The target is ribosome-recycling factor.

Target sequence: MAKYDKADLERRMHGAVESLKHDLAGLRTGRANAALLDPVTVEVYGSQMPLNQIASISVPEPRMLSVQVWDKANVGPVDKAIRSAGLGLNPIVDGQMLRLPIPEMTQERRKELSKLAGQYAEKARVAVRNVRRDGMDNLKQDENKKEISEDERKRHETEVQKLTDATIAEIDAAATAKEKEILG

Starting binder sequence: ESFRARILRRYGVEAPELDSLSPGDRLLAEQLIEGALDRFEAEGGDAEERRARVRATIERLVEAFRR

Co-folded model of the target and the binder:
């Protein structure tokens, strides 16, 4: 037989929000990563050499890899090696620099992420409503056992409802912000 | 039909490691894989060679997105 504990309800509702924030963090849009080029080797002087031993790799922008080839004689071989590596990358050659754009996520995939954000928000709202129900049930039981008066029960019910409304508003705001971030 | 189911149907390749990625990374990896597969289809080759290239592409991209 559980009794009403406002601090426990607050902790559980905050836990639902924190769980939502963790889930939403996994929905970040994709970004360039130099590790994409780790498997690339280039034929140079009759030998296969790792790309990072003949070029400098950087990430100048979130959706762009840059490959600065040290010896201009190797630009062609590097371009060919990247295209042949089967990584879905299409270099744009500019002198000794190859720019590798990472395609922007398609609208279809963005919609898929936005749908997941909505699903995560609904999961969090359900968790908050369950906490509210438990709190209200405990208050009813405490009144029935004469541990609190009817006036005390009503006052606590108002407090639980205010906590619930504030927590739901926080969840809705977080989900809306993430959906806007995803869809642009 | 899911991306993994489509890859299995077309190429006979299972790709369970895609589920190890966050949803954002997984969807970008899938987009890059599709681009590579379009190129493989245009270049031709027998089914066994294509399957090996598909397997290698998936492995490389998943590894690159893992931390």
């Amino acid at each position: 037989m559980a009794k009403y504990d406002k601090a426990d309800l607050e902790r559980r509702m905050h836990g639902a929000v924190e769980s939502l924030k963790h889930d939403l963090a996994g929905l970040r849009t994709g970004r360039a990563n130099a590790a994409l080029l780790d498997p690339v080797t280039v034929e140079v002087y009759g030998s296969q050499m790792p790309l990072n031993q003949i070029a400098s790799i950087s990430v100048p922008e979130p959706r762009m890899l840059s490959v600065q080839v040290w010896d201009k004689a190797n630009v062609g071989p590097v371009d060919k090696a990247i295209r042949s590596a089967g990584l879905g990358l299409n270099p744009i050659v500019d002198g000794q620099m190859l720019r590798l754009p990472i395609p922007e996520m398609t609208q279809e995939r963005r919609k898929e992420l936005s749908k997941l954000a909505g699903q995560y928000a609904e999961k969090a709202r359900v968790a908050v409503r369950n906490v509210r129900r438990d709190g209200m049930d405990n208050l009813k039981q405490d009144e029935n056992k004469k541990e609190i008066s009817e006036d005390e029960r009503k006052r606590h019910e108002t407090e639980v409802q205010k906590l619930t409304d504030a927590t739901i508003a926080e969840i809705d705001a977080a989900a809306t912000a993430k959906e806007k971030e995803i869809l642009g | 039909e899911s991306f993994r189911a489509r890859i299995l149907r077309r190429y006979g390749v299972e790709a369970p490691e895609l589920d190890s990625l966050s949803p954002g990374d997984r969807l970008l990896a899938e987009q890059l894989i599709e681009g590579a597969l379009d190129r493989f289809e245009a270049e031709g080759g027998d089914a066994e060679e294509r399957r090996a290239r598909v397997r290698a592409t998936i492995e490389r991209l998943v590894e690159a997105f893992r931390r």

Every structure and outcome here comes from computer prediction, and none has been measured in a laboratory.

The first variant changes the binder's Phe65 to Ile. In helix 4, the phenylalanine only grazes the target's Arg31 and Leu36. Computed binding goes down. Ile65 rests against Leu36, but binder residues elsewhere lose their hold on the target's Ile102 and Gly86, which may outweigh the local gain. The starting design remains the template, the best design so far.

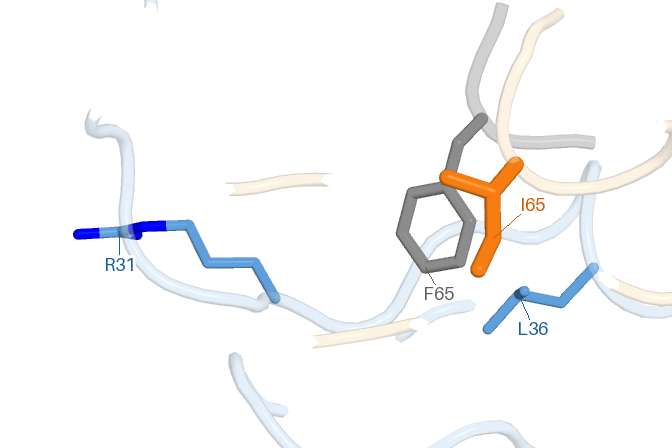
Phe65 to Ile near the target's Arg31 and Leu36, with the old side chain gray, the new one orange and target residues blue. Each close-up shows one of several predicted models, with close polar atoms joined by dashes; the text follows the consensus of the predictions, so the two can differ.

Next comes Arg67 to Lys, at the binder's C-terminus, where the arginine makes no lasting contact. The predicted effect is positive. Lys67 lies against the target's Ala35, and the binder's Arg39 settles against target Arg83. The slimmer side chain may fit this edge more easily. Lys67 enters the template.

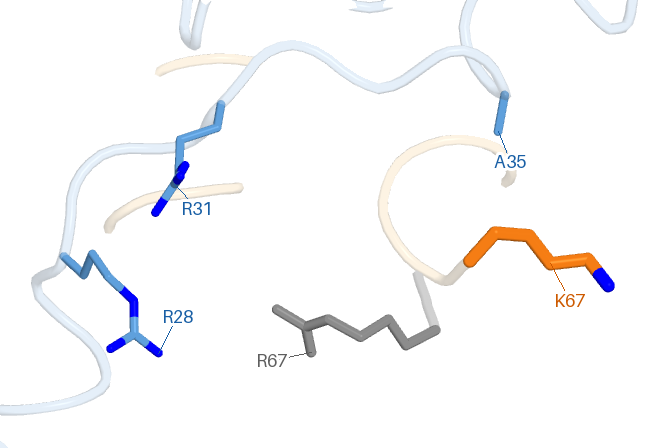
Arg67 to Lys, with the target's Arg28, Arg31 and Ala35.

Two mutations in the binder's helix 3 follow, Leu28 to Met and Gln31 to Thr. The leucine touches the target's Gly30 and Ile102, while the glutamine hydrogen-bonds to the backbone of Glu104 and Thr106 and leans on Met105 and Arg109. Predicted affinity is higher. Met28 reaches both Ile102 and Met105, whereas Thr31 only brushes its neighbors. Flexible methionine may suit this hydrophobic patch, though neither mutation is tested alone. Both are kept.

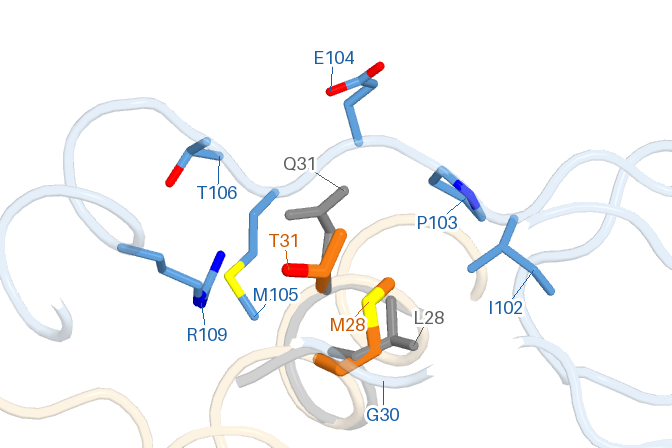
Leu28 to Met and Gln31 to Thr, with the target's Gly30, Ile102 to Thr106, and Arg109.

Another variant combines Met28 to Leu, Glu34 to Asp, Thr57 to Ser and Lys67 to Arg. In the template, Met28 covers the target's Ile102 and Met105, Glu34 forms a salt bridge with Arg109, Thr57 hydrogen-bonds to the Gly86 backbone, and Lys67 touches Ala35. Computed binding is about the same. Asp34 and Ser57 preserve their polar bonds, while Leu28 loses Met105 and Arg67 loses Ala35. Small effects could be cancelling, and the template stays.

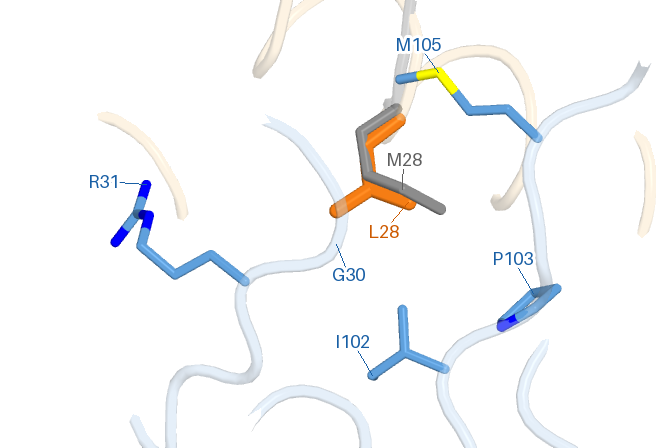
Met28 to Leu, with the target's Gly30, Arg31, Ile102, Pro103 and Met105.

Ser22 to His alters the binder loop before helix 3, where the serine sits against the target's Gly26 and hydrogen-bonds to its backbone. The predicted effect is neutral. His22 keeps the contact without the hydrogen bond, suggesting that this bond contributes little. Serine is retained.

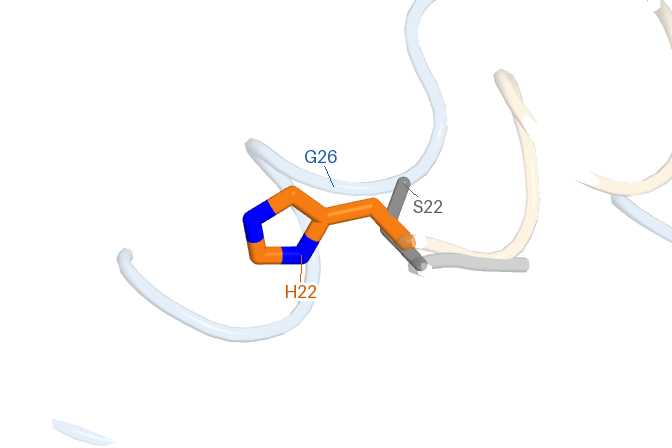
Ser22 to His beside the target's Gly26.

Glu34 to Arg and Ala36 to Lys put positive charges on helix 3. The glutamate pairs with the target's Arg109, and the alanine lies against Gly86. The pair is predicted to destabilize the complex severely. No reliable binding arrangement emerges, so new contacts cannot be read. Arg34 would plausibly repel Arg109, and lysine may be too long for the space beside Gly86. Both are discarded.

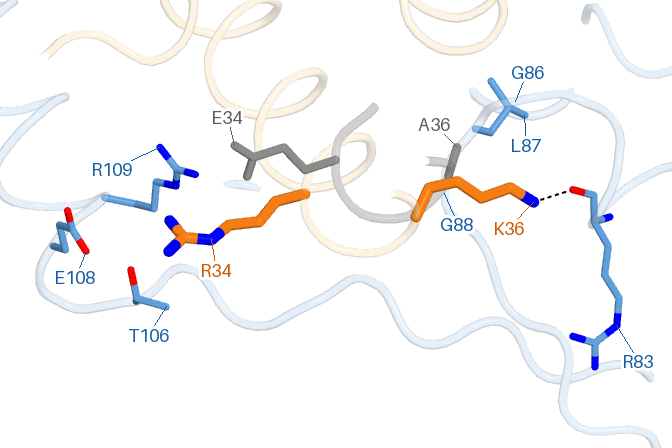
Glu34 to Arg and Ala36 to Lys, with target residues including Arg83, Gly86 and Arg109.

On the same helix, Glu30 to Thr comes with Leu32 to Ile. Glu30 also forms a salt bridge with the target's Arg109, and Leu32 contacts Pro103. Predicted affinity is far lower, and the binder's placement is too uncertain to interpret. Beyond the lost charge, both new residues branch at the beta carbon, which helices tend to tolerate poorly. The template is unchanged.

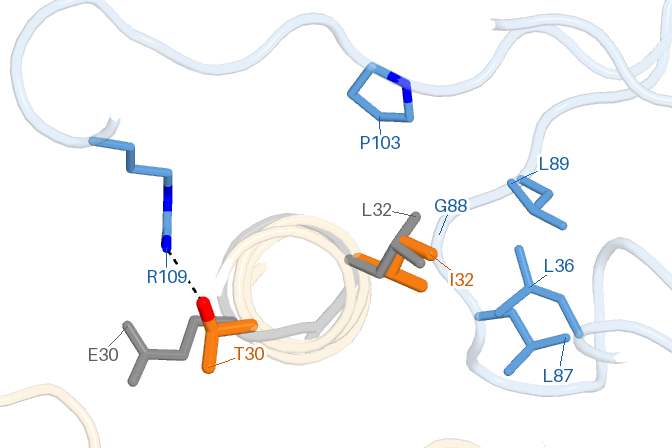
Glu30 to Thr and Leu32 to Ile, with target residues including Leu36, Pro103 and Arg109.

Pro23 to Tyr and Leu27 to Tyr introduce aromatic rings early in helix 3. The proline touches the target's Leu27 and Leu116, while the binder's Leu27 nestles among Met105, Arg109, Glu112 and Leu113. The combination is computed to be highly unfavorable, with no trustworthy model of the complex. The rings may be too bulky for these sites, and neither is adopted.

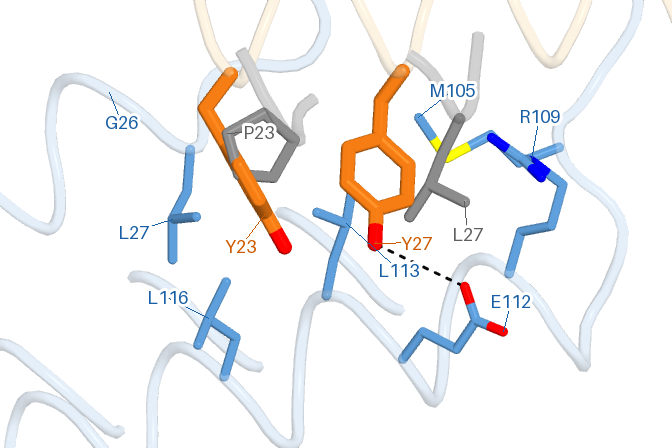
Pro23 to Tyr and Leu27 to Tyr, with target residues including Leu27, Met105, Leu113 and Leu116.

Leu27 to Tyr now appears with Arg6 to Met, Asp25 to Glu and Leu61 to Val. Leu27 occupies the site just described, Arg6 in helix 1 lies near the target's like-charged Arg109, Asp25 skims Arg28 and Gly30, and Leu61 in helix 4 touches Leu87. Computed binding drops steeply. Tyr27 keeps the leucine's neighbors, but the binder's Arg26 loses its salt bridge to Glu112, Met28 loses Ile102, and Val61 scarcely reaches Leu87. Tyrosine is a suspect in both of its variants, though never isolated. The template stands.

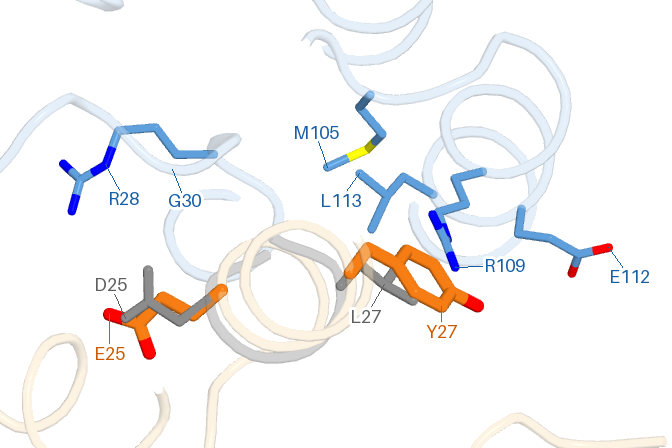
Leu27 to Tyr and Asp25 to Glu, with target residues including Arg28, Met105, Glu112 and Leu113.

The next variant carries Glu34 to Asp, Gly35 to Ala, Arg51 to Lys and Thr57 to Ser. Glu34 pairs with the target's Arg109, Gly35 hardly meets Gly88, Arg51 has no regular partner on the target, and Thr57 bonds to the Gly86 backbone. Together they are predicted to stabilize the complex. Asp34 and Ser57 maintain those bonds, Lys51 stays clear of the target, and Ala35 now presses against Gly88. Alanine could fill a small gap and steady the helix, but its share cannot be separated. All four join the template.

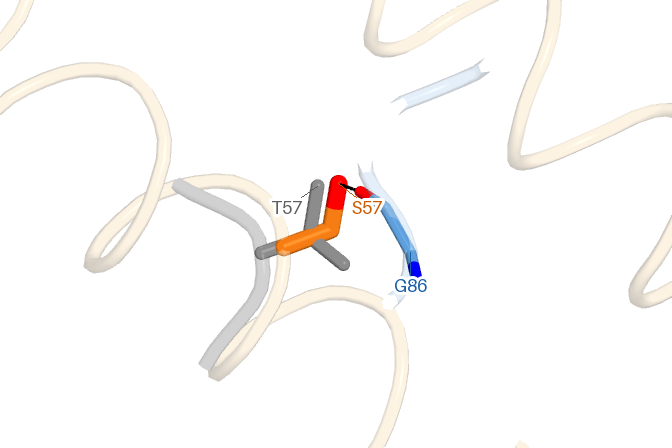
Thr57 to Ser beside the target's Gly86.

Glu30 to Gly is then paired with Lys67 to Arg. Glu30 bridges to the target's Arg109, while Lys67 touches Ala35 and now also forms a salt bridge with Asp38. The predicted effect is negative. Arg67 keeps the Asp38 bridge, but Gly30 offers Arg109 only a backbone hydrogen bond, and the binder's Arg26 parts from Glu112. Glycine may loosen helix 3 as well as removing a charge. Neither mutation is kept.

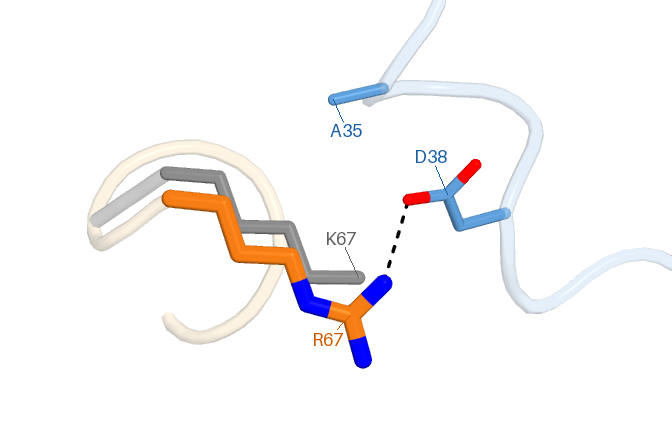
Lys67 to Arg, with the target's Ala35 and Asp38.

Glu30 to Gln removes the same Arg109-facing charge, alongside Ala64 to Ile in helix 4, where alanine touches the target's Leu36. Predicted affinity hardly moves. Gln30 makes only faint contact with Arg109, and Ile64 reaches Pro39 as well as Leu36. Either the salt bridge is dispensable while Asp34 remains, or the added contact compensates. The template is retained.

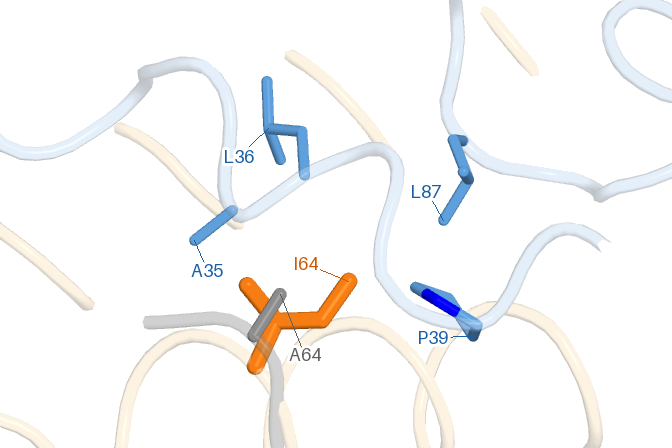
Ala64 to Ile, with the target's Ala35, Leu36, Pro39 and Leu87.

Ile58 to Val accompanies another Lys67 to Arg. Ile58, in helix 4, has no stable target contact, and Lys67 meets the target's Ala35 and Asp38. Computed binding is essentially unchanged. Val58 stays off the interface and Arg67 pairs with Asp38, so either positive residue seems to serve in this background. Nothing is carried forward.

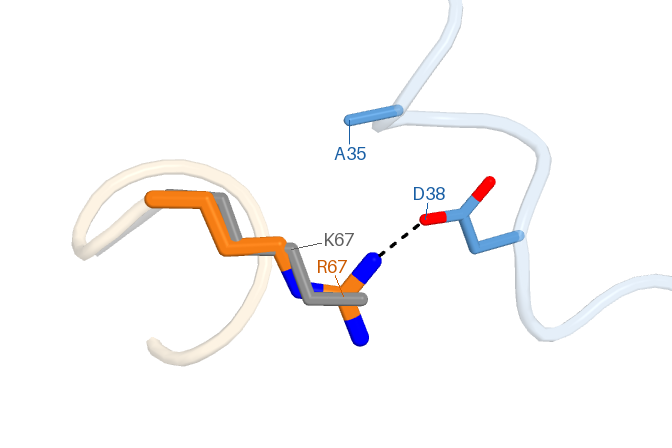
Lys67 to Arg beside the target's Ala35 and Asp38.

Leu32 to Ile is tried with Arg39 to Lys, both in helix 3. Leu32 contacts the target's Leu36 and Pro103, and Arg39 lies along Arg83, hydrogen-bonding to its backbone despite their like charges. The variant is computed to be unfavorable. Lys39 adds hydrogen bonds to the Leu89 backbone and to Asn90, but Ile32 trades Leu36 for Leu87, Met28 loses Ile102, and Ala35 moves from Gly88 to Pro103. The altered fit may cost more than the new bonds return, and the template stays as it is.

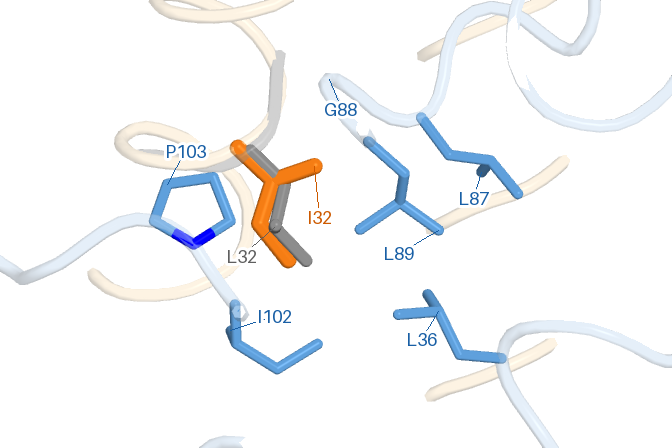
Leu32 to Ile, with target residues including Leu36, Leu87, Ile102 and Pro103.

Leu27 to Arg and Thr31 to Glu bring charges to helix 3. Leu27 sits among the target's Met105, Arg109, Glu112 and Leu113, while Thr31 touches Pro103 and hydrogen-bonds to Arg109. Predicted affinity is much lower. Arg27 forms a salt bridge with Glu112 and Glu31 with Arg109, but the binder's Arg26 loses its own bridge to Glu112. Placing charge against Met105 and Leu113 probably costs more than these pairings supply. Both mutations are dropped.

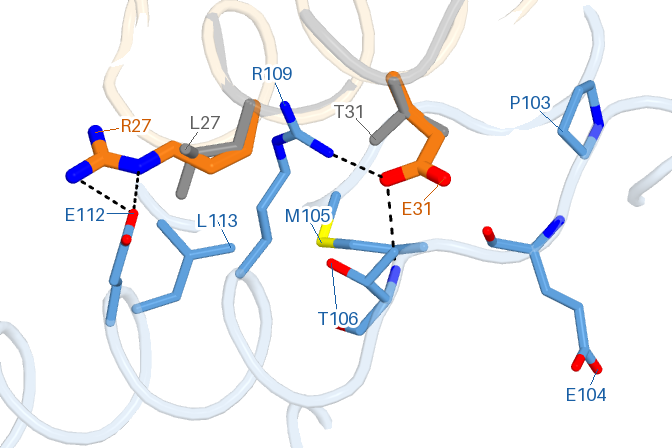
Leu27 to Arg and Thr31 to Glu, with the target's Pro103 to Thr106, Arg109, Glu112 and Leu113.

The best design overall carries Leu28 to Met, Gln31 to Thr, Glu34 to Asp, Gly35 to Ala, Arg51 to Lys, Thr57 to Ser and Arg67 to Lys. Its computed binding is far better than that of the starting design, and its interface is predicted with confidence.

Final binder sequence: ESFRARILRRYGVEAPELDSLSPGDRLMAETLIDAALDRFEAEGGDAEERKARVRASIERLVEAFRK

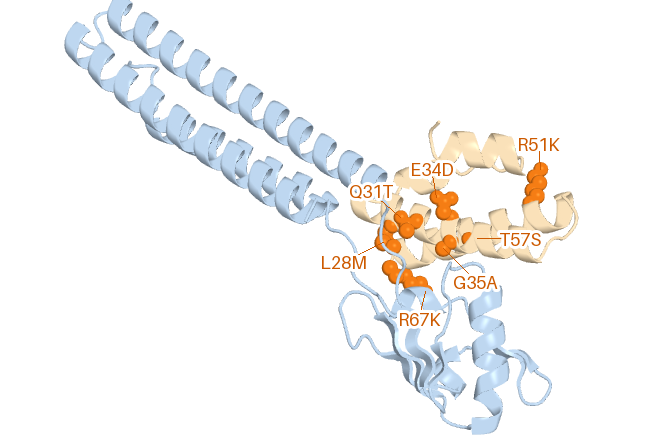
The final complex, with the target pale blue, the binder pale orange and the side chains that differ from the start as orange spheres.

The predictions favor a binder whose helix 3 presents nonpolar side chains of moderate size: Pro23 at the target's Leu27 and Leu116, Leu27 at Met105 and Leu113, Met28 at Ile102 and Met105, and Leu32 at Leu36 and Pro103. Small residues at binder positions 35 and 36 suit the target loop from Gly86 to Gly88, whose Gly86 backbone also accepts a hydrogen bond from serine or threonine at 57. In helix 4, Leu61 and Phe65 cover the target's Leu87 and Leu36.

Around these contacts, the favored charges are the binder's Arg26 facing Glu112, an acid at 34 facing Arg109, and a positive residue at 67 near Asp38. Position 30 appears to accept glutamate or glutamine. Although these substitutions were made in combination, the predictions argue against tyrosine or arginine at 27, glycine or threonine at 30, isoleucine at 32, and positive charges at 34 and 36. They also suggest that extra polar bonds are a poor trade for a disturbed hydrophobic fit.